# Mutating a nanobody against a Moraxella cuniculi SH3 domain-containing protein

A glutamate stood out on one strand of the target, an SH3 domain-containing protein from Moraxella cuniculi: it met the starting nanobody (VHH) through both hydrogen bonds and nonpolar packing. None of these binders was made or assayed, so all structures and binding effects are predictions.

Target sequence: MKIIKPLILGSVLTLSSGIASQVNAGTGGWCTVVNARTPLNIRIAPGAENPIIGTLKNGSPVTQDYITYYDSKGRTWKYISQPSSSIEGYVRAKYLKCKD

Starting nanobody: QVQLVESGGGLVQAGGSLRLSCAASGSIFSIRLAGWYRQAPGKQRDFLAVILSSGRTFYADSVKGRFTISRDNAKNTAYLQMNSLKVEDTAVYYCAATLRSSDGGAYWGQGTQVTVSS

Residues are numbered sequentially along each chain, not by an antibody scheme. The glutamate, target Glu88, formed hydrogen bonds with the binder's Ser53 and Ser54 and lay against its Leu33 and Leu52. The target also offered a nonpolar stretch (Ile44, Ala45, Pro51 and Ile53) and a group of tyrosines (Tyr69, Tyr79 and Tyr90) near Asp65. Each trial added one mutation to the baseline, the best design up to that point.

## 1. S54D

S54D, in CDR2, likely made the nanobody a looser binder than the baseline. Ser54 had formed a backbone hydrogen bond with target Glu88, whereas the aspartate variant could not be placed reliably. Repulsion between neighbouring carboxylates is a plausible cause.

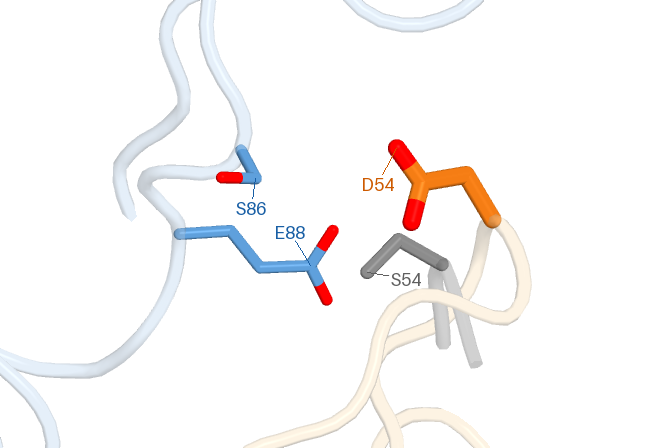
S54D beside target Ser86 and Glu88, with the old side chain in gray, the new one in orange and target residues in blue. Here and below, any dashes link polar atoms that lie close in one sampled model; only those that persist from model to model count as bonds in the text.

## 2. Y107L

Once Y107L was introduced in CDR3, the predicted interaction persisted essentially unaltered. Neither tyrosine nor leucine kept a stable contact with the target, which fits the result, although the binder moved. The mutation was not kept.

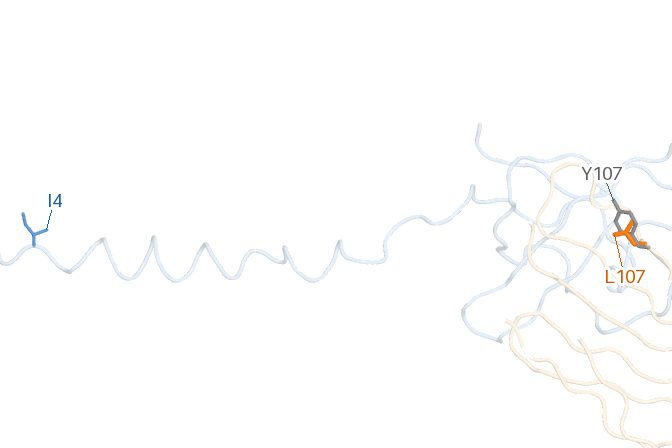
Y107L, shown with target Ile4.

## 3. G104S

As far as predicted binding went, G104S in CDR3 was about neutral. Gly104 had grazed target Pro46, Tyr69 and Tyr90, and the serine brushed Thr68 and Tyr69. The binder shifted and its Arg32 lost the hydrogen bond to target Tyr90, apparently at little net cost. The baseline kept glycine.

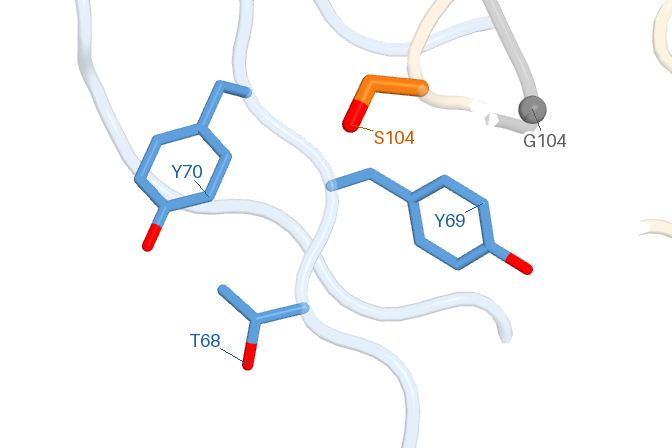
G104S with target Thr68, Tyr69 and Tyr70.

## 4. R32Y

After R32Y in CDR1, the computed affinity was far lower. Arg32 had formed a salt bridge with target Asp65, hydrogen bonded to Tyr69 and Tyr90, and rested against Tyr79. The variant had no dependable binding mode. Arginine can pair with an acid while lying along an aromatic ring, and an uncharged tyrosine probably could not fill both roles.

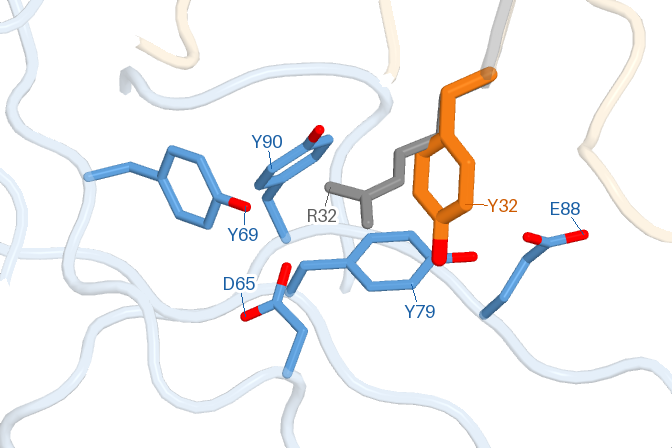
The R32Y variant laid onto the earlier design's pose, with target Asp65, Tyr69, Tyr79, Glu88 and Tyr90.

## 5. L33I

For binding to the target, L33I in CDR1 was predicted to be highly beneficial, and it became part of the baseline. Leu33 had packed against target Ile44, Glu88 and Tyr90. Isoleucine kept Ile44 and Tyr90 but gave up Glu88, and in the adjusted pose binder Leu52 gained contact with target Ile53. The two side chains are isomers, so the gain probably came from shape: branching nearer the backbone may have seated the binder better on this nonpolar surface.

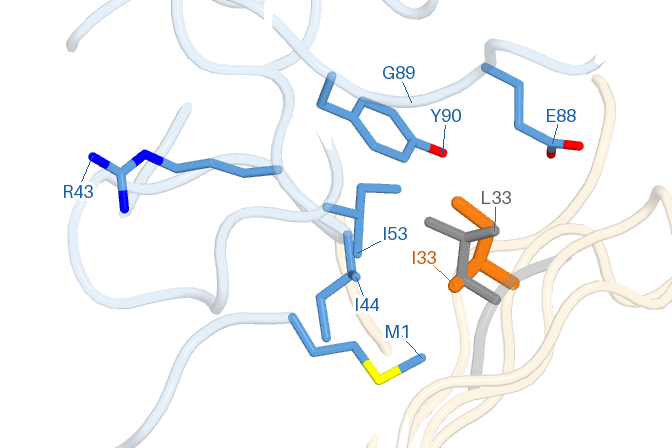
L33I among target Met1, Arg43, Ile44, Ile53, Glu88, Gly89 and Tyr90.

## 6. I33V

I33V was predicted to make a much looser binder than the new baseline. Where Ile33 had lain against target Ile44 and Tyr90, valine left the binder's placement uncertain. Valine branches in the same way but is one carbon shorter, which suggests that reach mattered as well as branching.

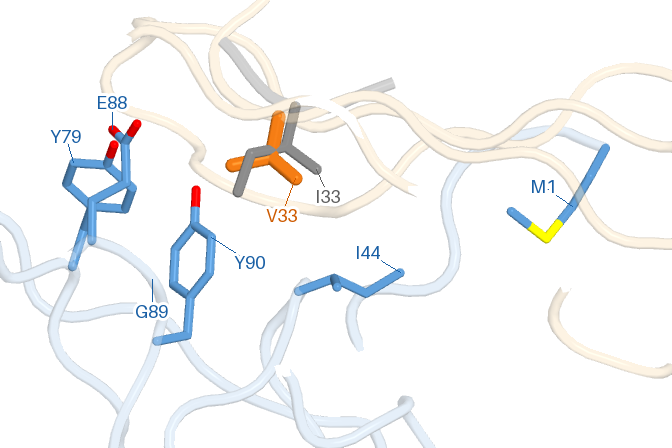
I33V with target Met1, Ile44, Tyr79, Glu88, Gly89 and Tyr90.

## 7. I33M

Once I33M was introduced, the modelled interaction weakened sharply. The packing against target Ile44 and Tyr90 gave way to a complex too uncertain to interpret. Methionine is nonpolar but longer, unbranched and flexible. Taken with leucine and valine, it suggested that this position needed a particular shape as well as hydrophobicity, and Ile33 stayed.

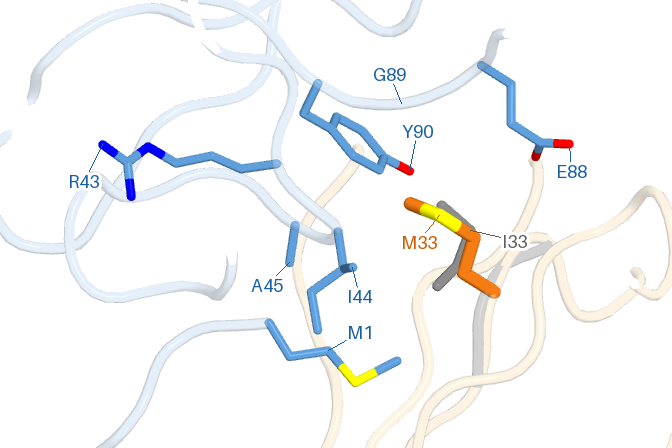
The I33M variant laid onto the earlier design's pose, with target residues including Ile44, Glu88 and Tyr90.

## 8. L52Y

As far as predicted binding went, L52Y in CDR2 was strongly detrimental. Leu52 had packed against target Ile53 and Glu88. Tyrosine kept both, reached Ile87 and formed a hydrogen bond to the backbone of Ile53.

The binder moved, however. Its Ile33 lost target Tyr90 and its Val50 lost target Ile44, both picking up Ile53, while binder Tyr37 replaced Phe47 against target Pro51. The larger ring seems to have won local contacts at the expense of the wider fit.

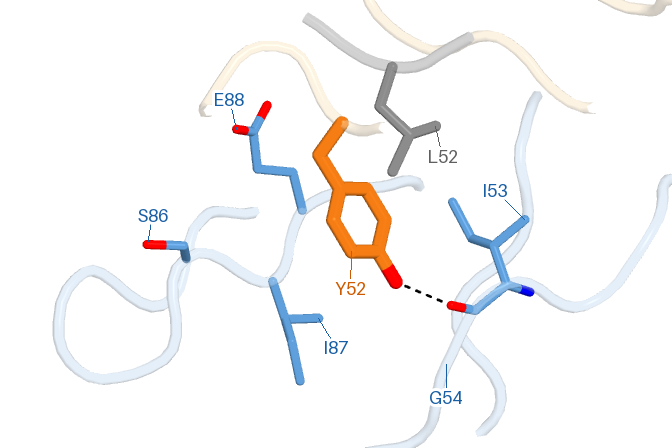
L52Y with target Ile53, Gly54, Ser86, Ile87 and Glu88.

## 9. A96V

For binding to the target, A96V in CDR3 was computed to be detrimental. Neither residue made lasting contact with the target. In the altered pose, binder Ile33 gained contact with target Glu88 and binder Tyr37 with target Pro51, but these additions do not explain the decline.

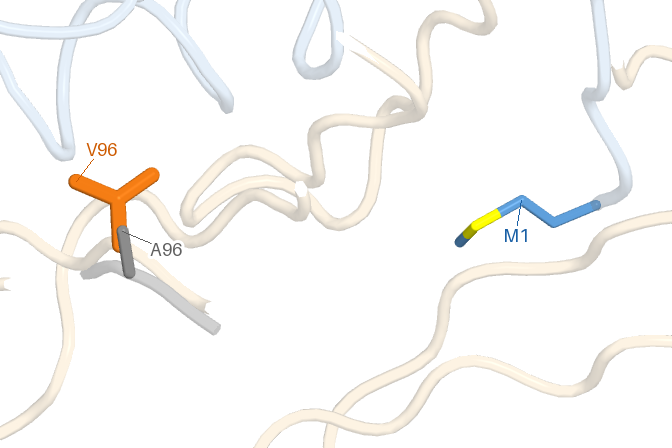
A96V, shown with target Met1.

## 10. F58W

After F58W in CDR2, the expected affinity was much lower. Both phenylalanine and tryptophan lay against target Ile53, so the contacts alone give no reason. The pose did change, perhaps because the bulkier indole needed more room than this spot allowed.

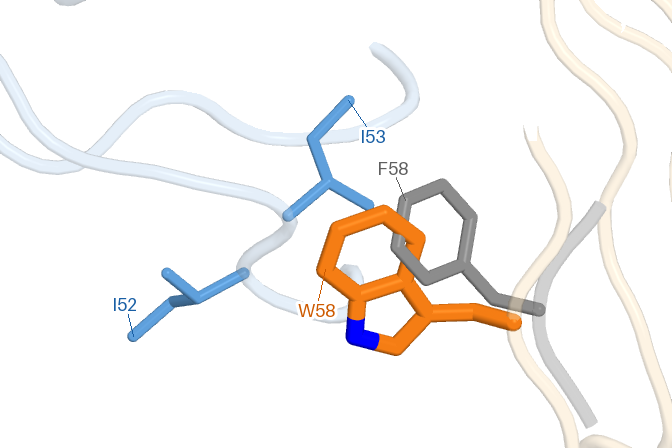
F58W beside target Ile52 and Ile53.

## 11. G105L

For predicted binding, G105L in CDR3 was severely detrimental. Neither glycine nor leucine engaged the target steadily. As the binder shifted, its Tyr37 gained target Ile44 and Pro51, while its Leu52 came away from target Ile53. Glycine permits backbone shapes that other residues resist, so the damage may have passed through the loop's conformation.

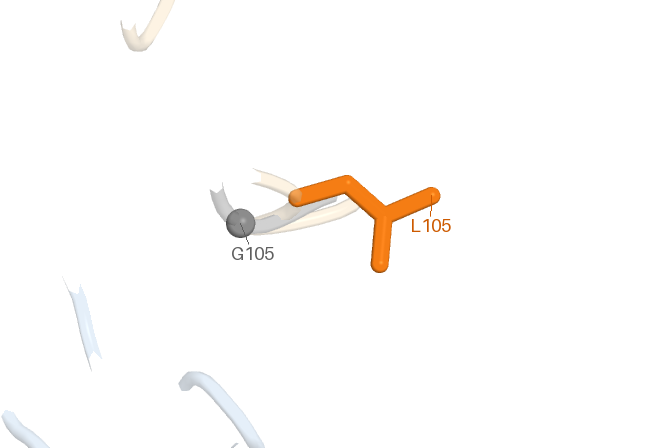
G105L, with the old binder laid onto the new pose and no target residue close enough to draw.

## 12. T98Y

T98Y, in CDR3, likely made the nanobody a looser binder than the baseline. Thr98 had packed against target Ala45 and Tyr90 and formed a hydrogen bond with the latter; tyrosine retained only Ala45. In the new pose, binder Arg56 met target Ser86, and binder Arg100 reached target Ile67 and the backbone of Asp65. These gains apparently did not make up for losing a small hydroxyl-bearing side chain beside Tyr90.

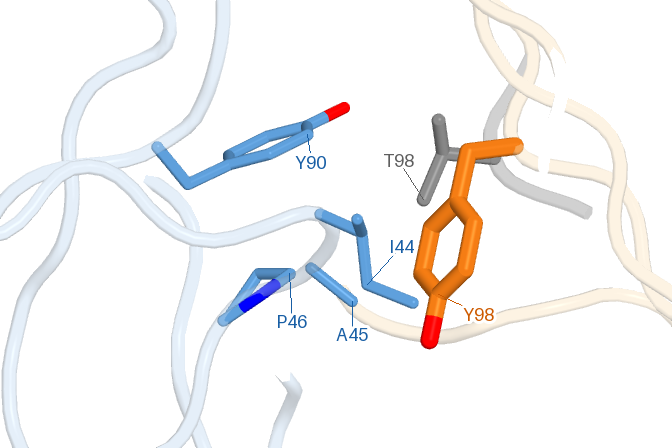
T98Y with target Ile44, Ala45, Pro46 and Tyr90.

## 13. S53V

Once S53V was introduced in CDR2, the predicted interaction weakened greatly. Ser53 had held target Glu88 through both backbone and side-chain hydrogen bonds, and the variant found no convincing position on the target. Valine has no hydroxyl to donate to a carboxylate, and its extra bulk may also have crowded the backbone interaction.

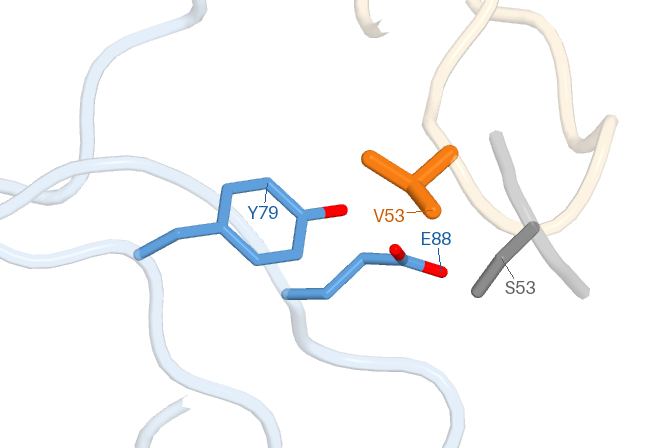
S53V with target Tyr79 and Glu88.

## 14. S101K

As far as modelled binding went, S101K in CDR3 was roughly neutral. Serine had only skimmed target Ile67, and lysine, in a shifted pose, skimmed Ile67 and Tyr69. The added charge found no acidic partner, which may be why it made little difference. Ser101 was retained.

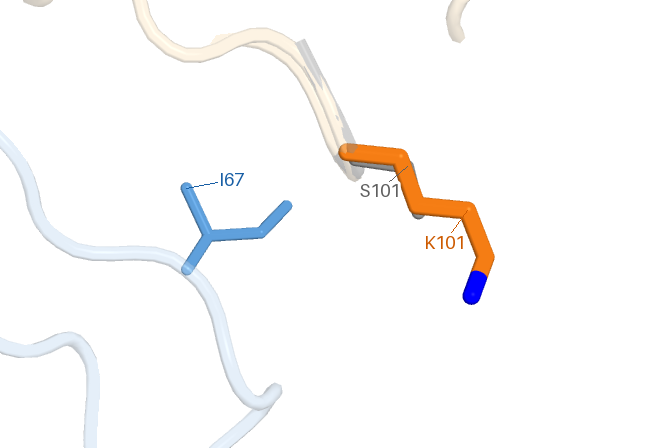
S101K near target Ile67, with the old binder laid onto the new pose.

## 15. R32S

After R32S, the predicted affinity fell steeply. No trustworthy complex emerged to replace the one in which Arg32 had linked target Asp65 with Tyr69, Tyr79 and Tyr90. Serine can form hydrogen bonds, but it presumably lacked the length and charge to span this site.

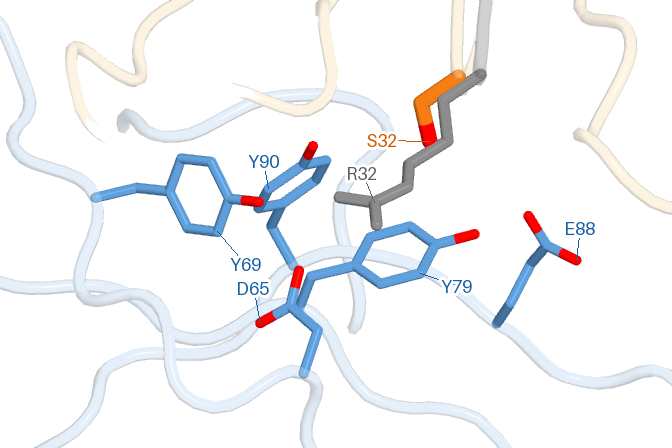
R32S with target Asp65, Tyr69, Tyr79, Glu88 and Tyr90.

## 16. G105M

For binding to the target, G105M was predicted to be detrimental. Gly105 had no regular partner, and methionine made only glancing contact with target Tyr70 as the binder moved. The penalty was smaller than with leucine, but both results fit the idea that the loop benefited from glycine here.

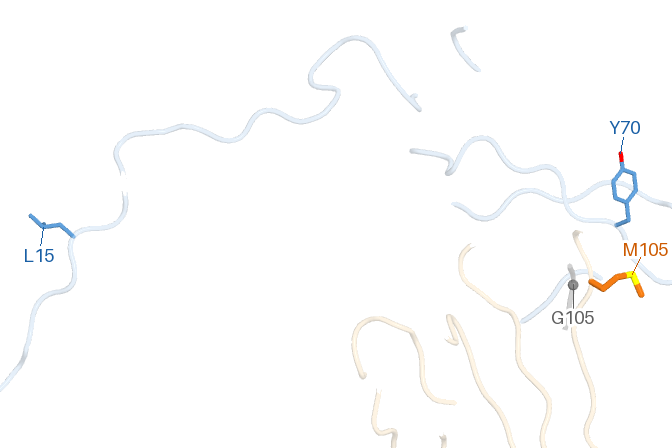
G105M with target Leu15 and Tyr70.

## 17. R32V

R32V was expected to make a far looser binder than the baseline. Valine still lay against target Tyr79 but lost arginine's salt bridge to Asp65 and its hydrogen bonds to Tyr69 and Tyr90. Binder Ile33 gained target Tyr79, while binder Leu52 and Phe58 both slipped off target Ile53. Nonpolar contact alone seemed unable to hold the nanobody in its former orientation.

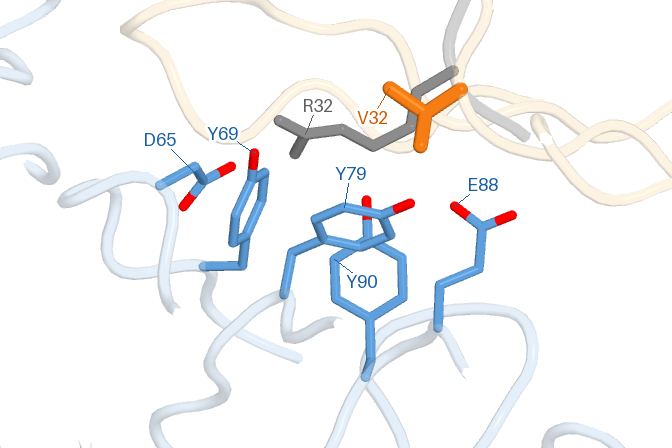
R32V with target Asp65, Tyr69, Tyr79, Glu88 and Tyr90.

## 18. Y107M

Once Y107M was introduced, the computed interaction weakened. The pose changed, but neither side chain touched the target consistently. The contacts do not explain why methionine was costly when leucine, tried on the earlier baseline, had been tolerated.

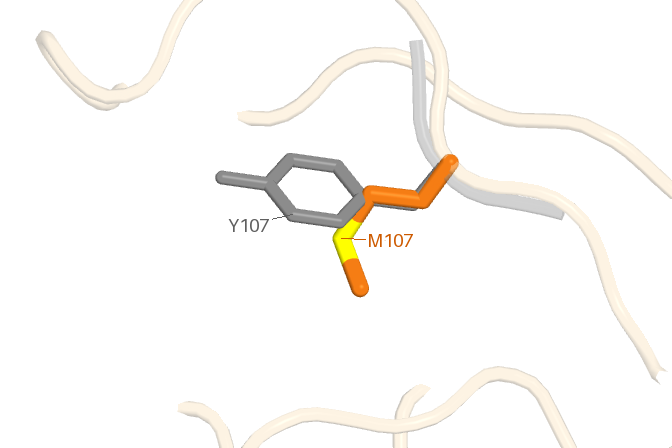
Y107M, with the old binder laid onto the new pose and no target residue near enough to show.

## 19. L99F

As far as predicted binding went, L99F in CDR3 was beneficial, and it was carried forward. Leu99 had made no stable contact, and phenylalanine only brushed target Tyr69 and Tyr90. In the adjusted pose, however, neighbouring binder Arg100 formed a hydrogen bond to the backbone of target Asp65 and packed against Ile67.

The benefit may therefore have been indirect. The same Arg100 contacts had appeared with T98Y, but this time they came with Thr98 still engaging target Tyr90.

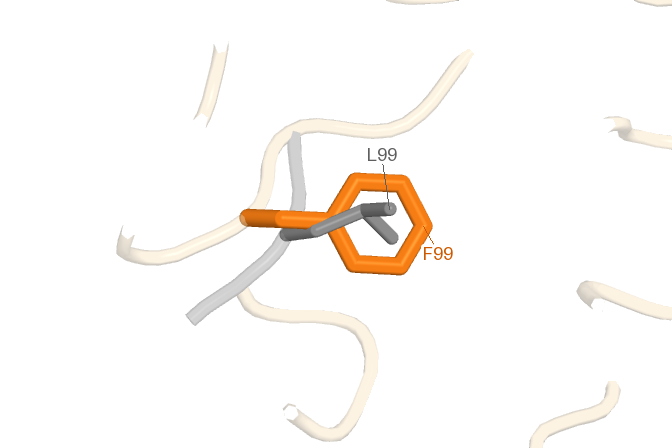
L99F, with the old binder laid onto the new pose and no target residue within drawing distance.

## The final design

The best design carried L33I and L99F and was predicted to bind far better than the starting nanobody, with a confidently modelled interface.

Final sequence: QVQLVESGGGLVQAGGSLRLSCAASGSIFSIRIAGWYRQAPGKQRDFLAVILSSGRTFYADSVKGRFTISRDNAKNTAYLQMNSLKVEDTAVYYCAATFRSSDGGAYWGQGTQVTVSS

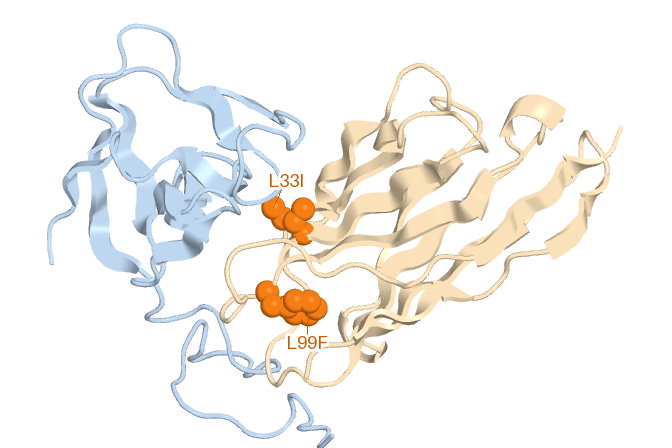
The whole final complex, with the target in pale blue, the binder in pale orange and the side chains changed by L33I and L99F as orange spheres.

## What this target wants from a binder

In CDR1, the predictions favored arginine at position 32, long and charged enough to pair with target Asp65 among the tyrosines. Tyrosine, serine and valine all did far worse. At position 33 they favored isoleucine against target Ile44 and Tyr90, well ahead of even its close relatives leucine, valine and methionine.

In CDR2, they favored small, uncharged hydrogen-bond donors, Ser53 and Ser54, around target Glu88. Leu52 and Phe58 supplied nonpolar cover for target Ile53, and enlarging either was costly. Binder Val50 and framework Phe47 covered target Ile44 and Pro51, respectively, but were never varied.

In CDR3, they favored the compact, polar Thr98 against target Ala45 and Tyr90, followed by the aromatic Phe99, with Arg100 reaching target Asp65 and Ile67. Positions 101 and 104 each tolerated the one mutation tried.

The predictions argued against an acid at binder position 54, a nonpolar replacement at 53 and bulky rings at 98. They also argued against treating residues without steady contacts as free to change, since replacing Ala96 or Gly105 hurt, as did Y107M. Added contacts did not by themselves signal a better design, and both favored mutations were modest changes between nonpolar side chains that left the main polar anchors in place.